The target was Phage Tail Protein X from Acidaminococcaceae.

Target sequence: MAKTYYTIQGDMWDGIAKKLYDDESGVNALLEVNQQYADIVVFPAGIILDVPDYEKPTPTSLLPPWRR

Starting antibody Fv, with its heavy chain (HC) and light chain (LC) each numbered sequentially: VH: QVQLVESGGGVVRPGRSLRLSCAASGFTFSSSHMNWVRQAPGKGLEWVAYILAVPGLKYYRDSVKGRFTISRDDSKNTLYLQMNSLRTEDTAVYYCARDLIIQTEDIFVTDIMDVWGLGTTVTVSS VL: DIVMTQSPLSLSVTPGEPASISCRSSQSPQETLYQINRDWYLQKPGHSPQLLIYLISDRFSGVPDRFSGSGSGTEYTLKISRVEAEDVGVYYCMQRVYRRITFGQGTKLEIK

Modelled complex:
């Protein structure tokens, strides 16, 4: 279920993705809905980020064929 | 005390301009997102405009886009609404409202309009 | 454009009896990647609006516990378990998504 996050001073995209999803690769999902901030490297406090649903990829070789 | 006080309303003819002000006190204005909401006589609430504190992005209802400009002066703790090319359908009481950030769970938040001013009346008639 | 539809538009209630107001959003939760905020406001006669309920069911500070909210999908409801004279006014549902705010048409509550 989509959520909202307020940045703190010093946040960076990969660190935010780690906090939200426990997966720095979640940056792509965050950027998809927050393109207006794509140029920010180090966040000030108080930026509103939209947080879409995201699931860590599961390697296909680890799943039984009927659970793919 | 958190307080918002609107001013600048009046009676004007169509095509003219007005600037509304909203004086804020009792909170850190520079950190707060702000709204203008209007209410035509005998009608419901209608959102007009929104300004973020950081990075100052502005959002408008379609019917006022290009005619109205929301702005803020953090050194004066004041929100503004510049209303150009006024039309009779812009006749309303205009409220300013503060967004308060509330933590919901863990690191997530939501915005609420917790404090509203008393409103200022704009009448556009020929 | 998002449309918020309230029902009923007017209520006349005997003091002490319950009241229920529903709101339906034209926007499906599946149509957006953004959080959808859904709130209730009361405007008492001669006053500016005040927040009652946010995020569908959370009571704002100072709001009596006779007010409650619930809902899922596109529909959410405000309930007043025992209407009091001070509850008179116009109730508005509200949705916020991607910084844009839409109010319902309002429901006027009167005492019989």
């Amino acid at each position: 279920m989509a959520k909202t996050y307020y940045t703190i001073q010093g946040d960076m995209w990969d660190g935010i993705a780690k906090k939200l999803y426990d997966d720095e690769s979640g940056v792509n999902a965050l950027l998809e809905v927050n393109q207006q901030y794509a140029d920010i490297v180090v966040f000030p406090a108080g930026i509103i980020l939209d947080v879409p649903d995201y699931e860590k990829p599961t390697p296909t070789s680890l799943l039984p064929p009927w659970r793919r | 005390q958190v307080q918002l006080v609107e001013s600048g309303g009046g009676v004007v003819r169509p095509g003219r301009s007005l600037r509304l002000s909203c004086a804020a006190s009792g909170f850190t204005f520079s950190s707060s997102h702000m709204n203008w909401v209007r209410q035509a006589p005998g009608k419901g609430l209608e959102w007009v405009a929104y300004i973020l504190a950081v990075p100052g992005l502005k959002y408008y209802r379609d019917s006022v886009k290009g005619r109205f400009t929301i702005s803020r002066d953090d050194s004066k703790n004041t929100l503004y609404l510049q209303m150009n090319s006024l039309r009779t359908e812009d006749t309303a009481v205009y409220y300013c409202a503060r967004d308060l950030i509330i933590q919901t769970e863990d690191i997530f938040v939501t915005d609420i309009m917790d404090v509203w001013g008393l409103g200022t009346t704009v009448t556009v008639s020929s | 454009d998002i449309v918020m539809t309230q029902s009923p538009l007017s209520l006349s209630v005997t003091p002490g009896e319950p009241a229920s107001i529903s709101c339906r959003s034209s926007q499906s939760p599946q149509e957006t990647l953004y959080q959808i905020n859904r709130d209730w406001y009361l405007q008492k006669p001669g006053h500016s609006p005040q927040l009652l309920i946010y995020l569908i069911s959370d009571r704002f500070s100072g709001v009596p516990d006779r007010f409650s909210g619930s809902g899922s999908g596109t529909e959410y409801t405000l309930k007043i378990s025992r209407v009091e004279a001070e509850d008179v006014g116009v109730y508005y549902c509200m949705q916020r998504v991607y910084r844009r705010i839409t109010f319902g048409q309002g429901t006027k509550l009167e005492i019989k």

All structures and binding effects here were predicted by computation, and none was measured.

Consider HC L52E with HC I107L, which greatly improved predicted binding. HC L52 had only grazed target Y37 and I48, whereas glutamate lay against Y37 and hydrogen-bonded to it. HC L107 kept target K19 and L20 but lost Y5. A polar partner plausibly suited the tyrosine hydroxyl, though neither mutation was tested alone. Both were carried forward.

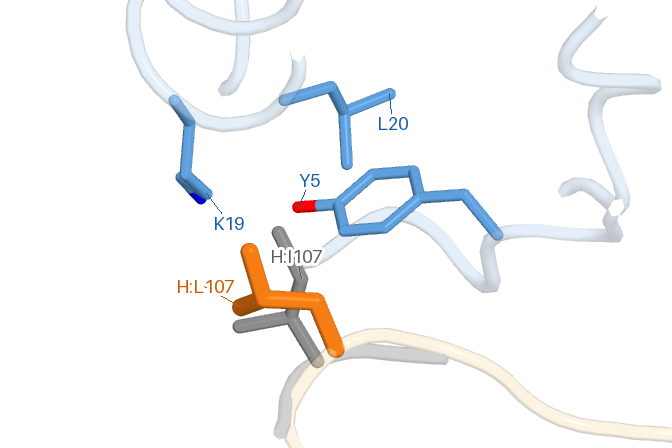
HC I107L beside target Y5, K19 and L20, with the old side chain gray, the new one orange and target residues blue. Here and below, any dashes link polar atoms that lie close in one sampled model; the discussion ignores those that don't recur across predictions.

After HC P55L, modelled binding moved upward from the best design so far. Both residues touched target Y37 and I47, so the longer, more flexible leucine may simply have fitted that hydrophobic surface better. LC R99 lost a hydrogen bond to target Y37, but the mutation was kept.

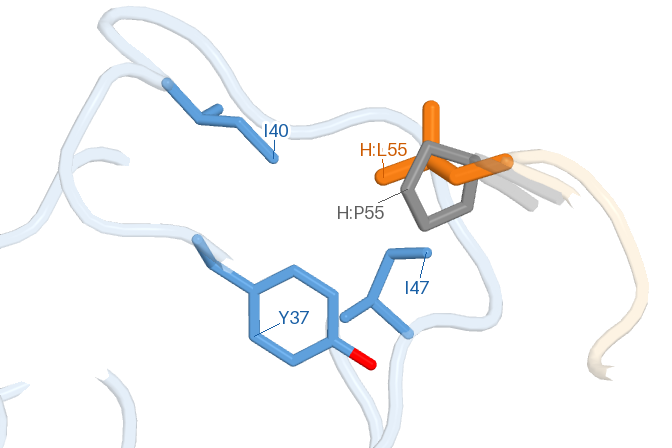
HC P55L with target Y37, I40 and I47.

The outcome of HC L107G with LC L33I was a large predicted loss of binding. The leucines had contacted target K19 and L20, and E32 and V33, respectively. This candidate could not be placed reliably on the target, so its contacts offered no explanation, though glycine would have had no side chain to bury.

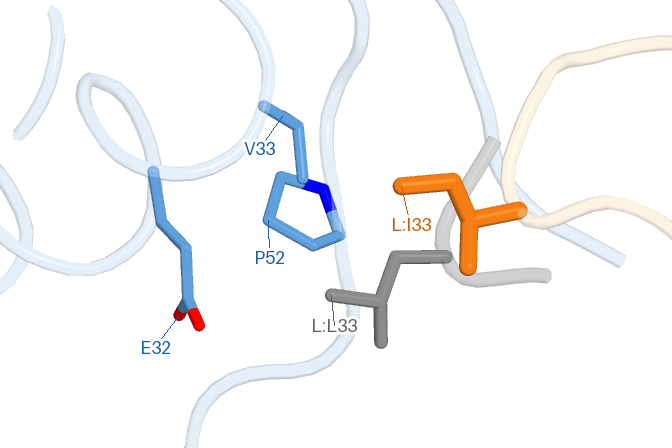
LC L33I near target E32, V33 and P52.

For HC L57F with HC D111T, the computed effect on binding was essentially nil. Phenylalanine covered target Q36 and Y37 as leucine had, and HC position 111 still only brushed target I48. A few new contacts elsewhere brought no net benefit, and neither mutation was kept.

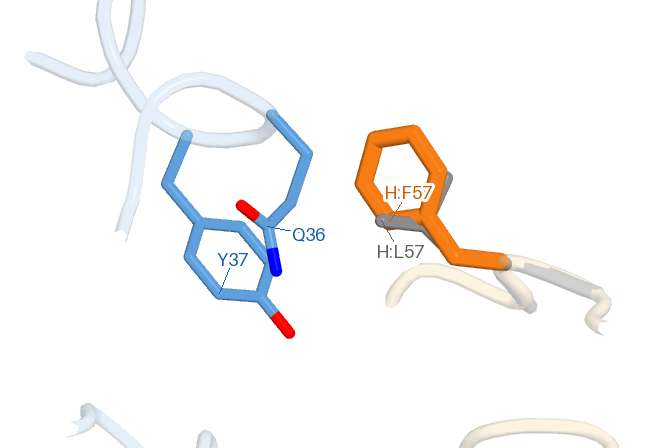
HC L57F with target Q36 and Y37.

The candidate bearing LC R99Q was predicted to fall far short of the best design so far. Arginine had formed a salt bridge with target D50 and a hydrogen bond to the target I48 backbone. The shorter, neutral glutamine made neither and scarcely reached I48, suggesting that length, charge or both mattered.

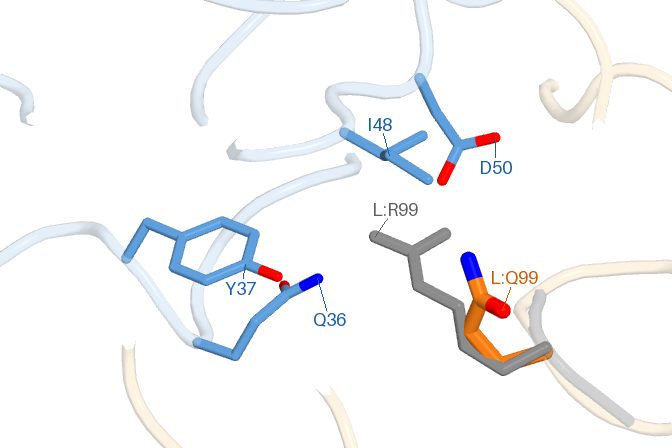
LC R99Q among target Q36, Y37, I48 and D50.

The variant with LC Y34L and LC Q35S lost predicted affinity. Leucine preserved the contacts with target V33 and D50. Serine kept a hydrogen bond to target T4 and added a backbone one to D50, but lost A2 and the bond to T4's backbone. Its shorter reach may have contributed, though the pairing left that open.

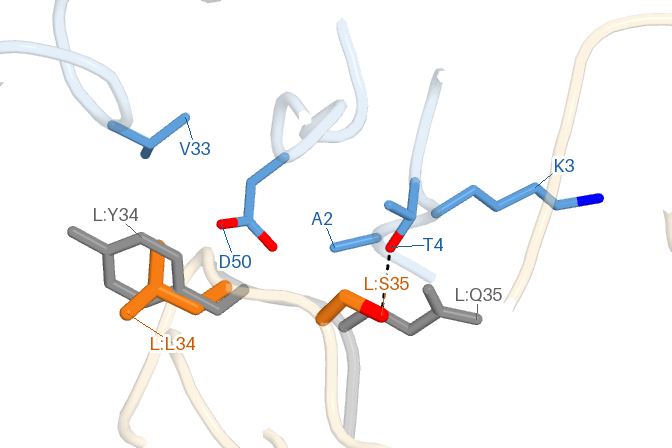
LC Q35S and LC Y34L with target A2, K3, T4, V33 and D50.

Next came HC F108M with LC L33Y, which sharply worsened modelled binding. Methionine still met target K3, L20 and V51, while tyrosine kept target V33 but lost E32. Losing a flat ring at one site or adding a bulky one at the other could have spoiled the fit.

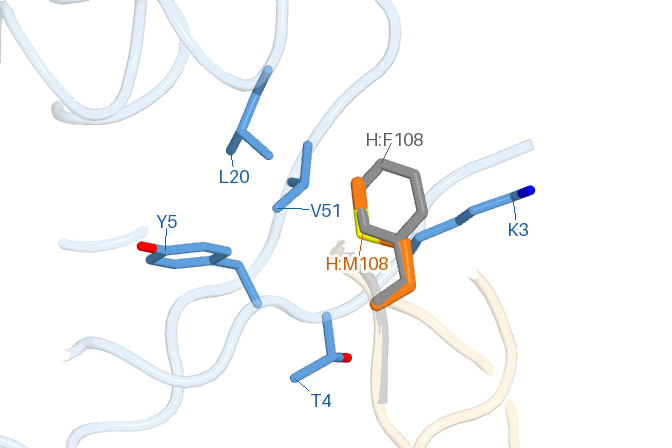
HC F108M beside target K3, T4, Y5, L20 and V51.

With HC Q103E and HC V109P, predicted binding dropped far below the best design so far, and no dependable binding geometry emerged. HC Q103 had made no stable contact, but HC V109 had rested against target T4 and Y6 and shared a backbone hydrogen bond with T4. Proline lacks an amide hydrogen and restricts the backbone, so it may have disrupted that pairing, although the added charge could not be ruled out.

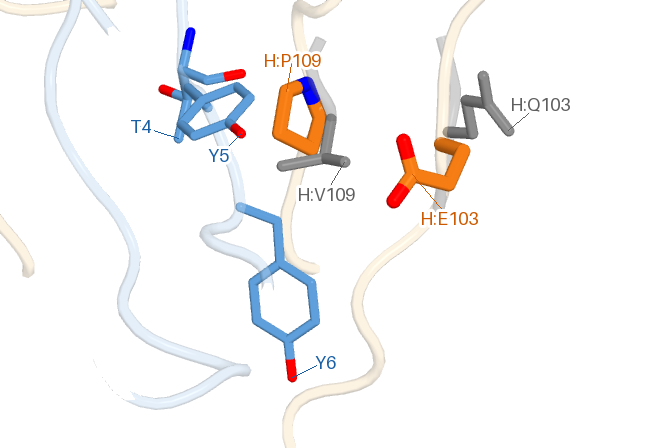
HC V109P and HC Q103E, overlaid on the earlier design's pose, with target T4, Y5 and Y6.

The result of LC Q35V was a loss of computed binding. Valine still touched target A2 and K3 and picked up D50, but both of glutamine's hydrogen bonds to target T4 disappeared. Extra nonpolar contact apparently could not replace the amide.

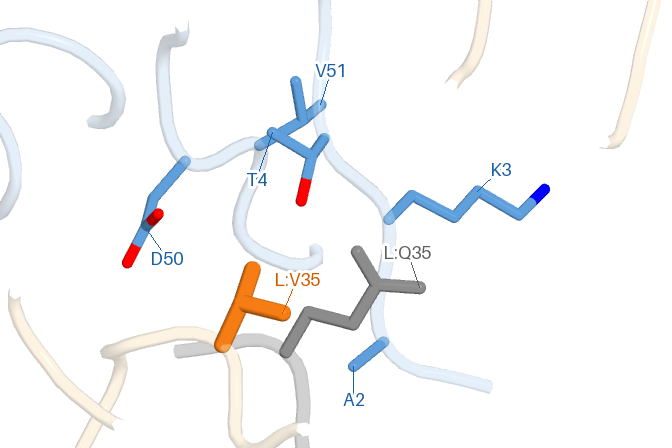
LC Q35V with target A2, K3, T4, D50 and V51.

The predicted effect of HC I101E with LC Y98Q was unfavorable. Glutamate stayed against target Y6 and I48, putting a charge on a largely hydrophobic patch. LC Q98 gave up the tyrosine's packing and hydrogen bond with target Q36. Either change could have been costly.

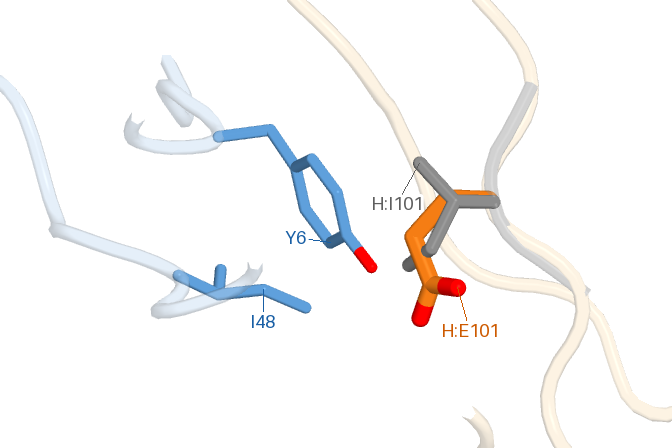
HC I101E with target Y6 and I48.

The candidate carrying HC Y59T and HC E105G underperformed the best design so far in the predictions. Threonine lost only a marginal contact with target Q36, while glycine removed the salt bridge to target K3. The missing charge pair seemed the likelier cause, but it was not isolated.

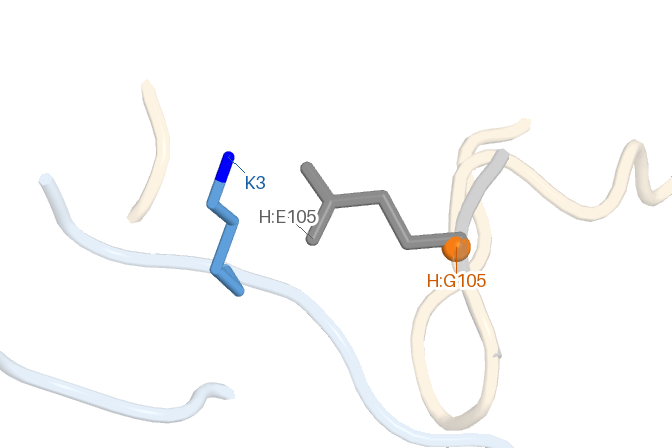
HC E105G beside target K3.

The variant combining LC Y34V and LC R99Q lost modelled affinity. Valine retained the contacts with target V33 and D50, while glutamine again lacked arginine's bonds to target I48 and D50. The drop was smaller than with LC R99Q alone, hinting that valine offset some of it.

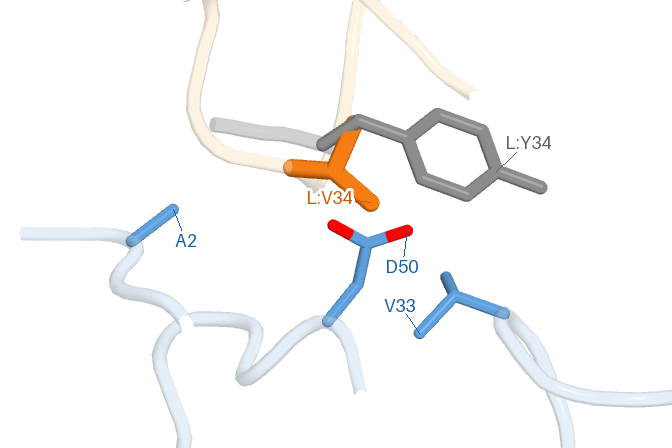
LC Y34V with target A2, V33 and D50.

Then came LC Q35S with LC R99Q, which weakened predicted binding. Serine hydrogen-bonded to target T4 and D50 but missed T4's backbone, and LC Q99 only skimmed target I48. This loss was also milder than with LC R99Q alone, perhaps because serine gave target D50 another partner.

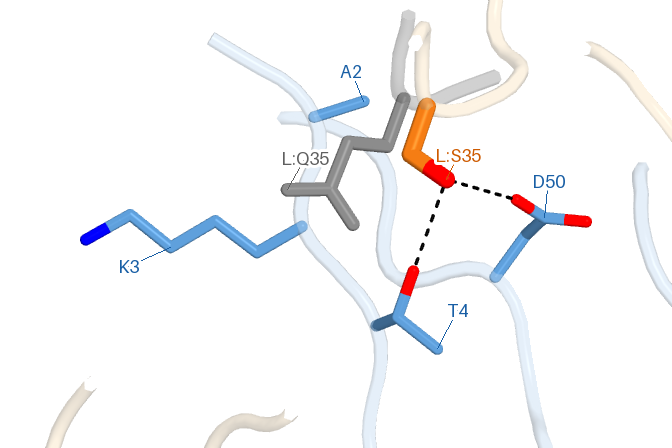
LC Q35S with target A2, K3, T4 and D50.

After HC F108L, computed binding moved downward. Phenylalanine had spanned target K3, L20 and V51, whereas leucine reached only K3, and the hydrogen bonds of LC Q35 shifted as well. The ring's size and shape probably mattered beyond hydrophobicity alone.

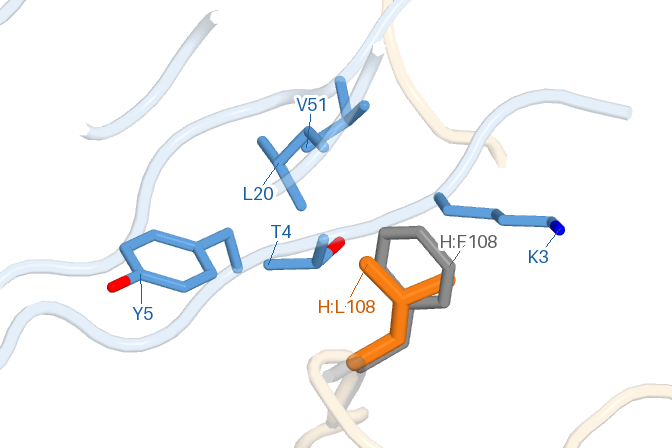
HC F108L beside target K3, T4, Y5, L20 and V51.

The outcome of HC H33N with LC Y34V was a gain in predicted binding, and both were carried forward. Asparagine touched target I48 less than histidine had, while valine kept target V33 and D50. HC V54 gained contact with target G46. LC R99 now lay against target I48 but lost its hydrogen bond and its salt bridge to D50, so that bridge was apparently dispensable here. The contacts did not readily explain the gain, and neither mutation could take sole credit.

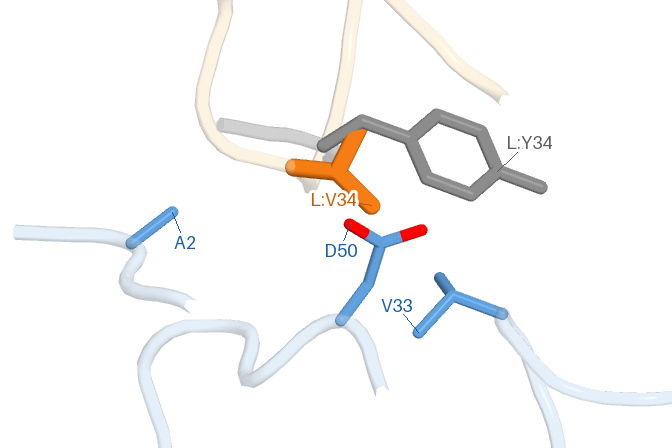
LC Y34V near target A2, V33 and D50.

For HC I101Y, the modelled effect on binding was unfavorable. Isoleucine had contacted both target Y6 and I48, but tyrosine kept only Y6. A compact, branched side chain presumably fitted the two better than a long ring did.

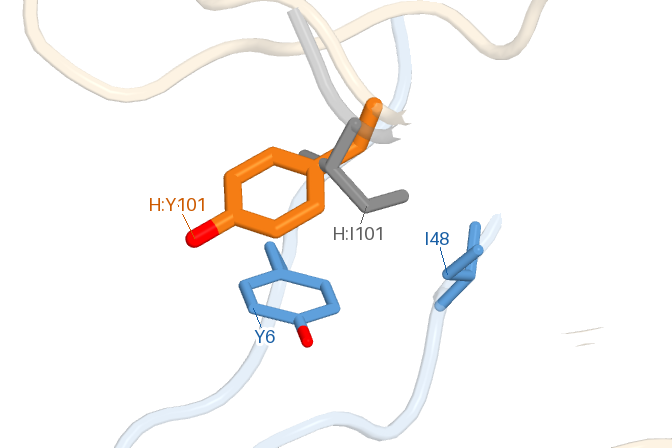
HC I101Y with target Y6 and I48.

The candidate bearing HC L55G and LC L33G was predicted to bind far more weakly than the best design so far. HC L55 had covered target Y37 and I47, and LC L33 had covered target E32 and V33. Neither glycine held a lasting contact, so lost packing, perhaps with looser loops, was the likely cause.

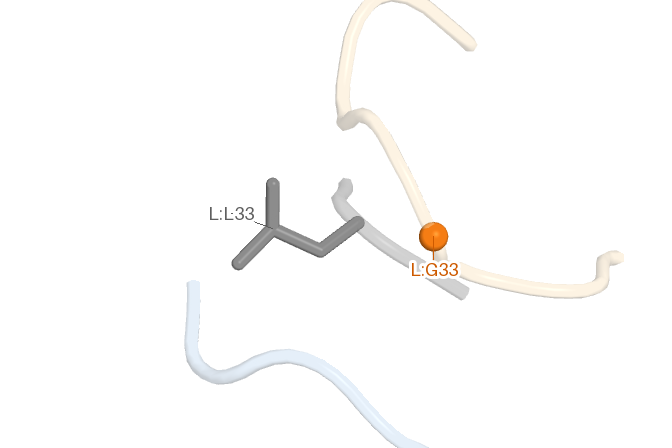
LC L33G, with the old binder overlaid on the new pose and no target residue close enough to draw.

The best design overall carried HC H33N, L52E, P55L and I107L together with LC Y34V, and was predicted to bind far better than the start, with a confidently modelled interface.

Final sequence: VH: QVQLVESGGGVVRPGRSLRLSCAASGFTFSSSNMNWVRQAPGKGLEWVAYIEAVLGLKYYRDSVKGRFTISRDDSKNTLYLQMNSLRTEDTAVYYCARDLIIQTEDLFVTDIMDVWGLGTTVTVSS VL: DIVMTQSPLSLSVTPGEPASISCRSSQSPQETLVQINRDWYLQKPGHSPQLLIYLISDRFSGVPDRFSGSGSGTEYTLKISRVEAEDVGVYYCMQRVYRRITFGQGTKLEIK

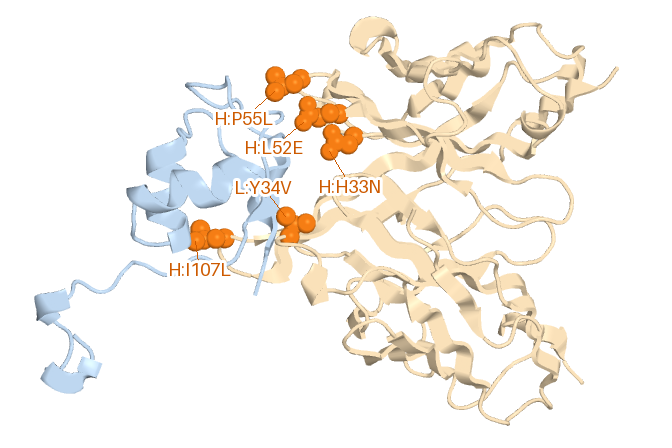
The whole final complex, with the target pale blue, the binder pale orange and side chains that differ from the start as orange spheres.

Against this target, the predictions favored well-fitted hydrophobic side chains supported by a few polar contacts. In HC CDR3, that meant phenylalanine at 108 across target K3, L20 and V51, and isoleucine at 101 against target Y6 and I48. Paired mutations gave less direct support for HC L107 against target K19 and L20, acidic HC E105 opposite target K3, and HC V109 with its backbone bonded to target T4. Around target Y37 and I47, the preferred combination was a hydrogen-bonding glutamate at HC 52 and leucine at HC 55, while HC 57 tolerated leucine or phenylalanine.

On the LC, the predictions favored glutamine at 35 for hydrogen bonding to target T4, and arginine over glutamine at 99 beside target I48, even though its salt bridge did not persist. Aliphatic LC L33 and V34 covered target V33 in the best design. The clearest things to avoid were shrinking HC F108, putting tyrosine at HC 101, making LC 35 nonpolar and swapping LC R99 for glutamine. Glycine at contact positions, proline at HC 109 and a negative charge at HC 101 also appeared only in candidates with weaker predicted binding, though always alongside a second mutation.